Changing side chains on a nanobody against a PH domain-containing protein

The target was a PH domain-containing protein from Intramacronucleata, possibly one domain of a longer chain: MIMKEGWIFKRSRYLQQWKKRYAVLTKDHLLTFREKGTYINPTEAIKMDVCSTVKSSDDEINKEFSFKLDIAGTTFFFYAESYEEKEGWIGALGRSMIKPSIMIDEAFDNEYM

The starting binder was a nanobody, numbered here sequentially along its chain: QVKLQESGGGLVQPGGSLRLSCASSVPLDDLTHLGWYRQAPGKQRELVAGILVKEITQYADSVKGRFTISRDDAKNTVFLQMNSLTTEDTAVYYCNALTLRGDRSVDYWGQGTQVTVSS

This is the structural model for those sequences.
Amino acid sequence: MIMKEGWIFKRSRYLQQWKKRYAVLTKDHLLTFREKGTYINPTEAIKMDVCSTVKSSDDEINKEFSFKLDIAGTTFFFYAESYEEKEGWIGALGRSMIKPSIMIDEAFDNEYM
Amino acid sequence: QVKLQESGGGLVQPGGSLRLSCASSVPLDDLTHLGWYRQAPGKQRELVAGILVKEITQYADSVKGRFTISRDDAKNTVFLQMNSLTTEDTAVYYCNALTLRGDRSVDYWGQGTQVTVSS
């Protein structure tokens, strides 16, 4: 199931160049591609269960509408075409890093503990 | 080094079924994309079916509804169930695995298994 998808810019790891990528957020992964709709040649496959933080990076890297995704030992940087898209991606990524049972405010476990 | 070994090919009549298997020397979770390609005589190799990160499955239009890709992680094996076969499905079928190193991909290929559909 695809939770969010769209074109975005991703900074390359070695040359730190901005590359346009088609991003696809599934239940468990953030995937990036050179082309929309093929799903067979990803340029990145990031497991969301090993991500620690997602947040704005505009001031950190001096890039408007940017955000970062922290994984042990690695940080990925992205930017969106607008503030609204940036916020949408941060929200979607943040939700995918939190398991549904942890996010349930009415969870029975809280009432029993 | 990833090694892939296909099996299950053979001769079958039109309308018949075959199941291909691909054994991997490494756990399937180490592999980002797992796929089946085929190459008929005089034609280019084409993707038949693929699984990306256990979550996205792709099929060639010519095989949708007839072929099913699946994986058994405990056996490090990928399968291709092929139903309602026609002579147009005659080809060498190759197992393929893809890993990512940074933002570069590395492909691994099996030796291939022949599927022949003839009356």

The site combined strands and loops of the target. The binder's CDR2 covered one side, where Leu52, Val53 and Ile56 lay against a largely nonpolar patch that included target Leu31, Phe33 and Tyr39, while Glu55 and Gln58 supplied hydrogen bonds. From CDR3, Leu100 rested on target Pro42, Glu44 and Ala45. All structures and binding outcomes described here were computed, and no affinity measurement backs them. Each mutant was built on the working design, meaning the best one found up to that point.

The first change, I56L, altered a CDR2 residue that lay against target Thr26 and Tyr39. In this mutant, the binder's predicted hold on the target was about the same. Leucine kept the contact with Thr26 but lost Tyr39, suggesting some tolerance for a differently branched side chain. Ile56 was retained.

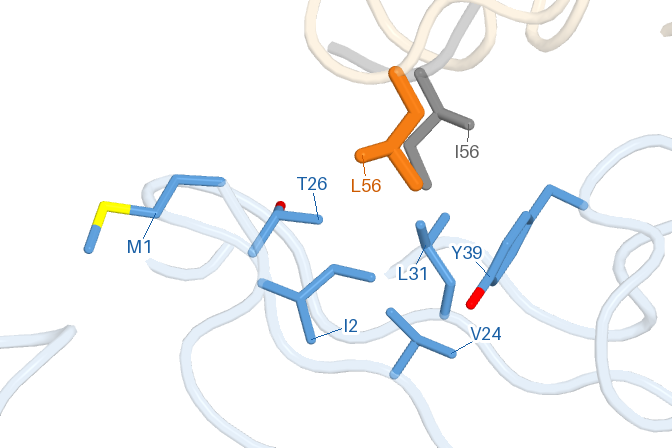
The I56L site near target Thr26 and Tyr39, with the old side chain in gray, the new one in orange and target residues in blue. Here and below, any dashes link polar atoms that lie close in one sampled model; some don't hold up in repeat predictions, and the text doesn't count them.

In CDR3, D103E lengthened an aspartate that only grazed target Thr43 and Glu44. Incorporating it was predicted to boost affinity. Glu103 formed salt bridges with target Lys10 and Arg21 and leaned on Thr43. The extra methylene probably brought the carboxylate within reach of the positive charges, outweighing repulsion from nearby Glu44. This mutant became the working design.

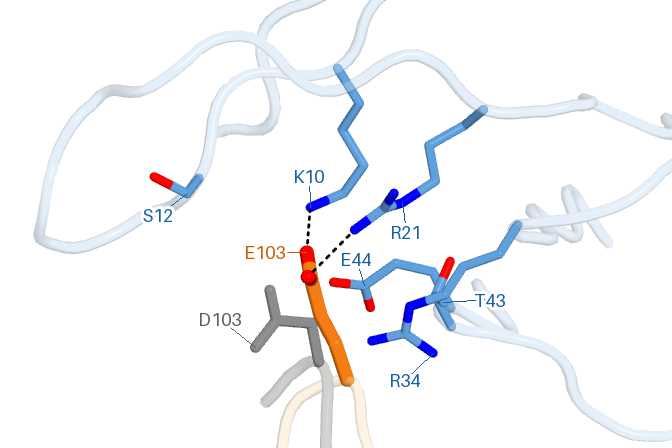
D103E with target Lys10, Arg21, Thr43 and Glu44.

T32V/D107N paired a change in CDR1, where Thr32 brushed target Pro42 and Ala45, with one in CDR3, where Asp107 had no lasting contact. Carrying both, the binder was expected to bind better than the working design. Val32 settled against Ala45, and Asn107 lightly touched target Asn41. Binder Ser105 gained a hydrogen bond to the Pro42 backbone, while Leu100 lost its contact with that proline. Better nonpolar packing or removal of a charge could have helped, but the two changes were not separated. Both were kept.

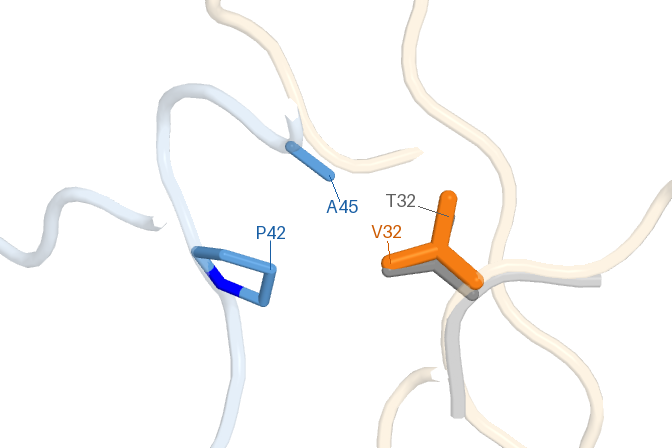
T32V beside target Pro42 and Ala45.

R104D reversed the charge of a CDR3 residue that had no consistent contact with the target. The calculations predicted little change in binding. Asp104 did form a salt bridge with target Arg34, but an exposed ion pair may barely repay the cost of displacing water from its charges. The working design kept Arg104.

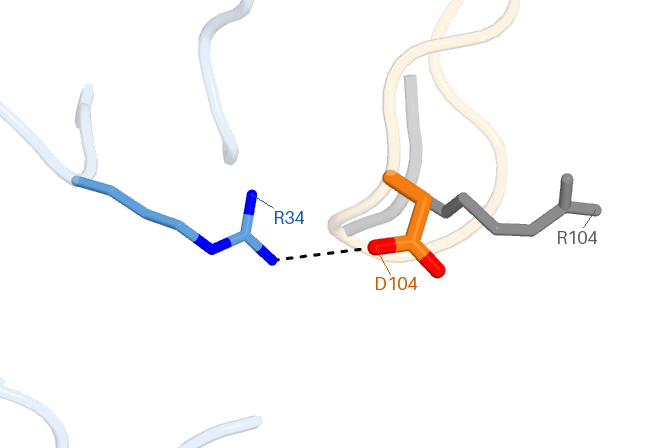
R104D and target Arg34.

L98A shortened a CDR3 leucine that rested on target Asn41 and Pro42. It was a predicted gain for binding. Ala98 itself made no persistent contact, but the backbone of binder Gly102 now hydrogen-bonded to target Arg13, Glu103 bonded to the Arg13 backbone, and Ile56 reached target Ile2. Val32 lost Ala45, and Glu103 lost Thr43. Removing bulk may have let the loop settle into a more favorable position. Ala98 joined the working design.

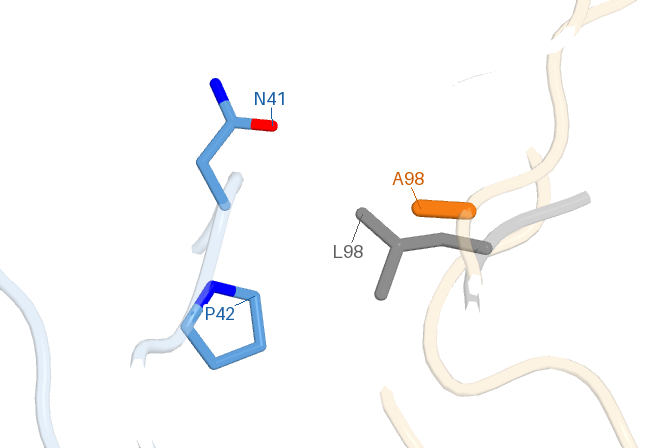
L98A next to target Asn41 and Pro42.

L100I moved the branch point of a side chain that now lay along target Thr43, Glu44 and Ala45. The mutant's modelled grip was essentially unchanged. Ile100 added a contact with Pro42, but the hydrogen bond from binder Gly102 to target Arg13 disappeared, and these effects may have offset each other. Leu100 stayed.

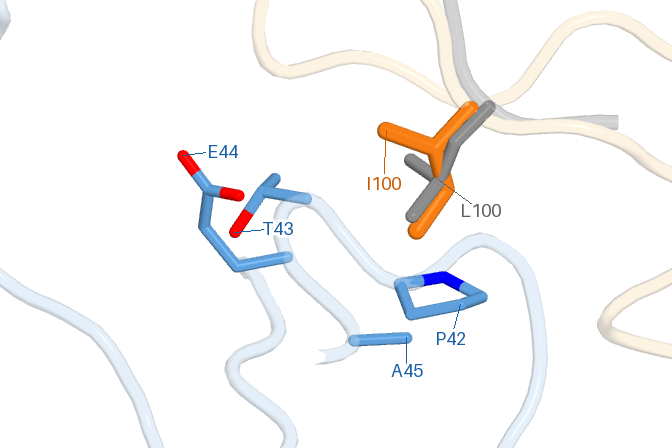
L100I along target Pro42, Thr43, Glu44 and Ala45.

R104D was then tried in the design containing Ala98, where Arg104 skimmed target Pro42 and Thr43. Introducing it was not expected to alter affinity appreciably. The salt bridge to target Arg34 formed again, and again it seemed worth little by itself. The change was set aside.

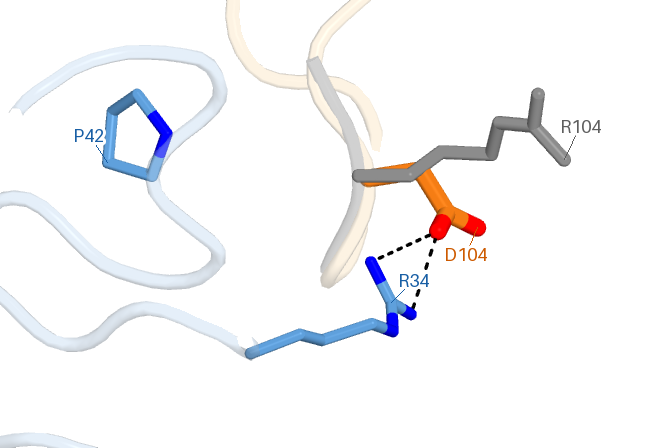
R104D with target Arg34 and Pro42.

T57I replaced a CDR2 threonine that had no regular partner on the target. With this change, the binder was predicted to bind much like the working design. Ile57 found no partner either, so the added nonpolar surface presumably had nothing to bury against. Thr57 remained.

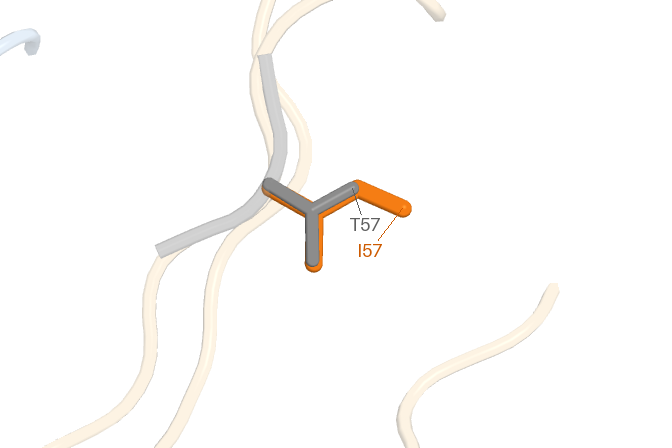
T57I, with no target residue near enough to be drawn.

G102R put a long, charged side chain on the CDR3 glycine whose backbone bonded to target Arg13. Computed binding stayed about level. Arg102 lost that hydrogen bond and made only glancing contact with target Tyr14, apparently an even exchange. The working design kept its glycine.

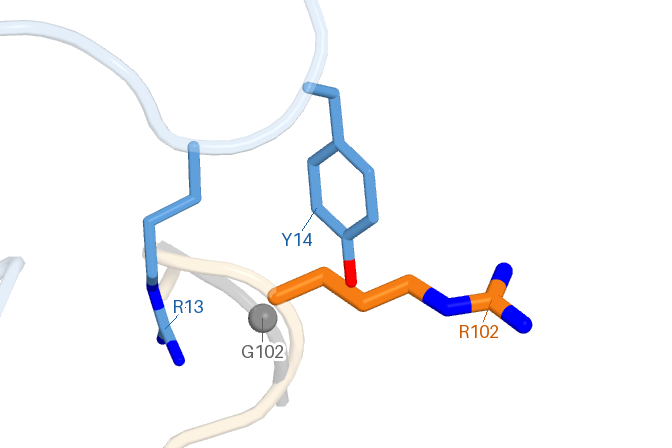
G102R near target Arg13 and Tyr14.

H33F/G102R/R104D changed three binder residues at once. His33 in CDR1 lay against target Ile40, Gly102 bonded to Arg13, and Arg104 grazed Pro42 and Thr43. The combination was a predicted gain for binding. The binder's new Phe33 still rested on Ile40, Arg102 packed against Tyr14, Asp104 paired with Arg34, and Leu100 regained Pro42. Phenylalanine is less polar than histidine and should suit an isoleucine neighbor, and the other two changes had each been neutral alone. However, H33F was never tested singly, so the benefit could have come from it or from cooperation among the changes. All three were carried forward.

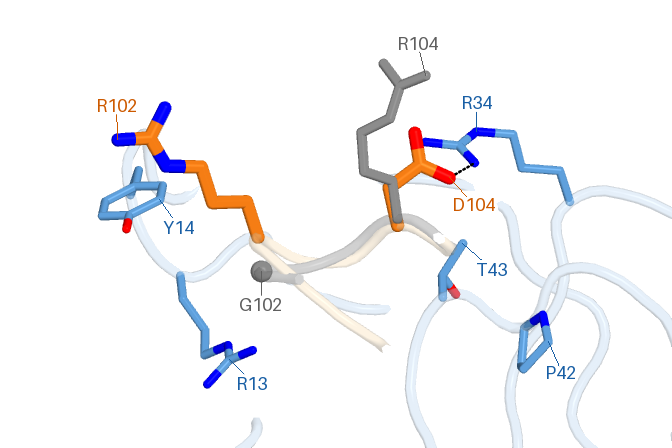
R104D and G102R with target Arg13, Tyr14, Arg34, Pro42 and Thr43.

S105G removed the side chain of a CDR3 serine that sat against target Asn41 and hydrogen-bonded to the Pro42 backbone. In this mutant, the binder's predicted hold was weaker. Gly105 kept neither contact. Binder Glu103 shifted from target Arg13 toward Arg34 and Thr43, and Leu52 lost target Leu31. The serine probably anchored the loop, and the flexibility of glycine may have added to the cost. Ser105 was retained.

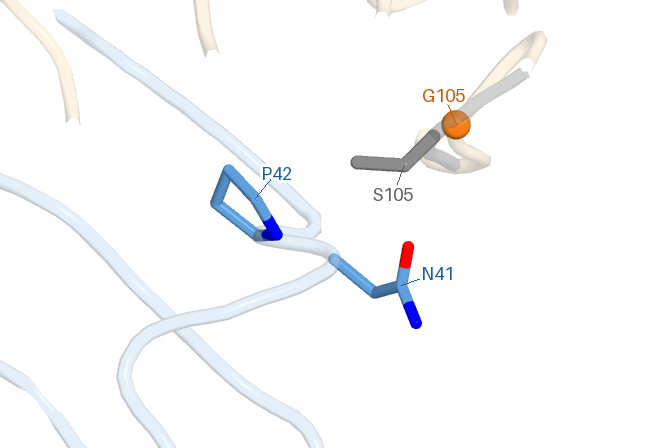
S105G beside target Asn41 and Pro42.

E55I/Q58Y replaced two polar residues in CDR2. Glu55 hydrogen-bonded to target Thr26 and His29 and to the backbone of Lys27 and Asp28, despite sitting near the negative charge of Asp28. Gln58 bonded to the backbone of target Thr38 and Tyr39. Incorporating the pair was predicted to reduce affinity sharply. Ile55 merely rested on Asp28, and Tyr58 had no stable contact. Losing both sets of hydrogen bonds probably far outweighed any relief of charge repulsion, although the share due to each change was unknown. Neither was kept.

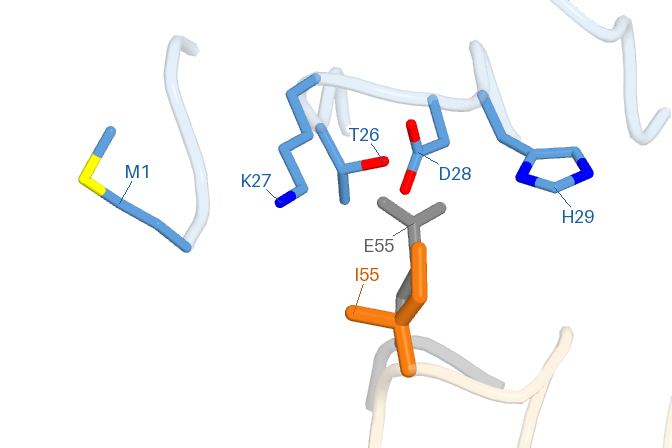
E55I with target Thr26, Lys27, Asp28 and His29.

D104H exchanged the aspartate paired with target Arg34 for a histidine. Carrying it, the binder was expected to bind about as well as the working design. His104 only brushed Arg34, Pro42 and Thr43, and binder Leu100 lost Pro42. The salt bridge thus seemed dispensable, in keeping with its small effect when first introduced. Asp104 stayed.

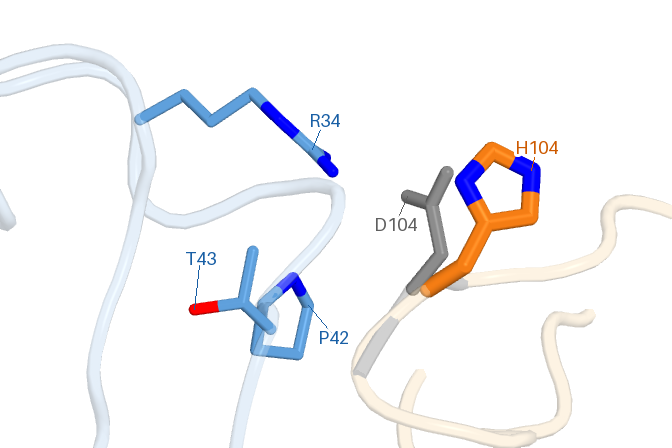
D104H near target Arg34, Pro42 and Thr43.

L100I was revisited with Leu100 now spanning target Pro42, Thr43, Glu44 and Ala45. The models predicted no appreciable difference in binding. Isoleucine covered the same stretch, which suggested that this surface accepted either shape of aliphatic side chain. Leucine was again retained.

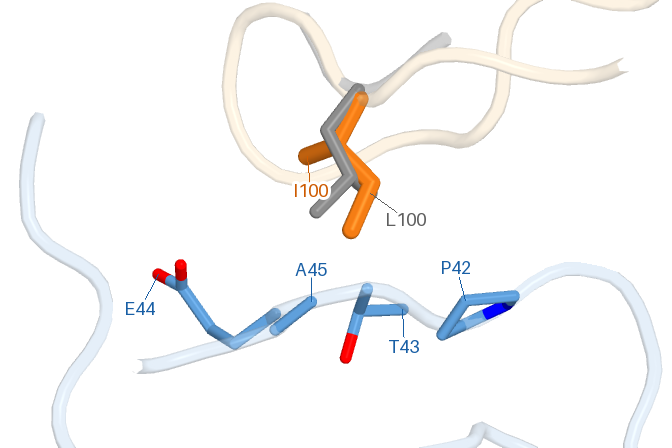
L100I against the target stretch from Pro42 to Ala45.

R102S/D104E shortened the arginine lying on target Tyr14 and lengthened the aspartate paired with target Arg34. The pair was computed to be roughly neutral for binding. Ser102 made only faint contact with Arg13 and Tyr14, Glu104 did the same with Arg34, Pro42 and Thr43, and binder Leu100 lost Pro42. Neither the tyrosine contact nor the salt bridge appeared essential. The working design was left as it was.

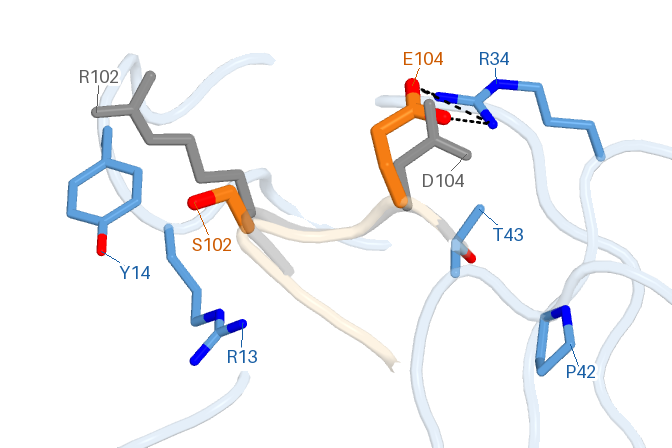
D104E and R102S with target Arg13, Tyr14, Arg34, Pro42 and Thr43.

R102K substituted another long, positive side chain for the arginine on target Tyr14. The mutant's predicted hold was much the same. Lys102 also lay against the tyrosine, probably through its similar hydrocarbon stem, while binder Leu100 lost Pro42. Arg102 was kept.

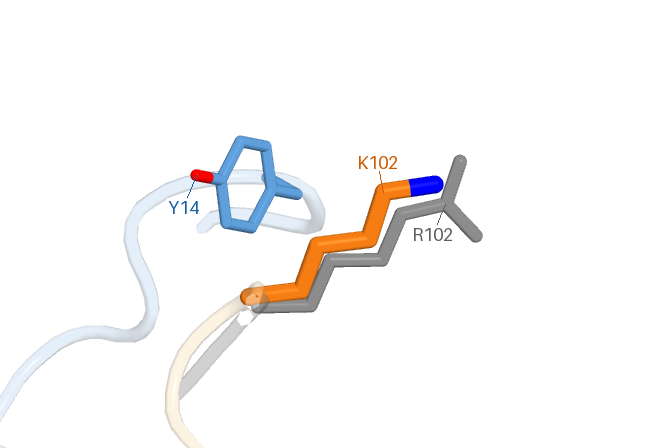
R102K beside target Tyr14.

The best design overall carried T32V/H33F/L98A/G102R/D103E/R104D/D107N. It had a confidently modelled interface and was predicted to bind far better than the starting nanobody. Its sequence was: QVKLQESGGGLVQPGGSLRLSCASSVPLDDLVFLGWYRQAPGKQRELVAGILVKEITQYADSVKGRFTISRDDAKNTVFLQMNSLTTEDTAVYYCNAATLRREDSVNYWGQGTQVTVSS

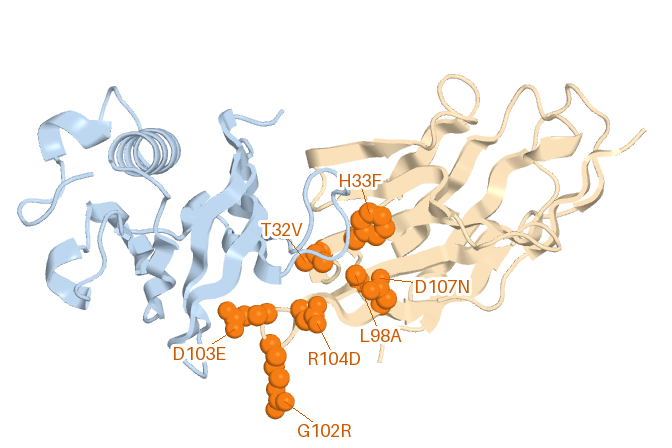
The final complex, with the target in pale blue, the binder in pale orange and the side chains that differ from the start as orange spheres.

Taken together, the predictions favored a binder that combined nonpolar packing with well-placed polar anchors. In CDR2, Leu52, Val53 and Ile56 covered the patch around target Leu31, Phe33 and Tyr39, although only position 56 was varied. Glu55 and Gln58 supplied hydrogen bonds to the neighboring target residues, largely to their backbone, and replacing both with more hydrophobic residues was the change most clearly to avoid. In CDR1, the favored design placed a phenylalanine at position 33 against target Ile40.

In CDR3, the predictions favored glutamate over aspartate at 103 to reach target Lys10, a small residue at 98, and leucine or isoleucine at 100 along target Pro42 to Ala45. They favored serine over glycine at 105 to hold the Pro42 backbone. Asn107 ended up hydrogen-bonded to target Asn41, but its contribution was never separated from that of Val32. Binder positions 102 and 104 tolerated varied side chains, and neither a lone salt bridge to target Arg34 nor added bulk at position 57 brought a predicted benefit.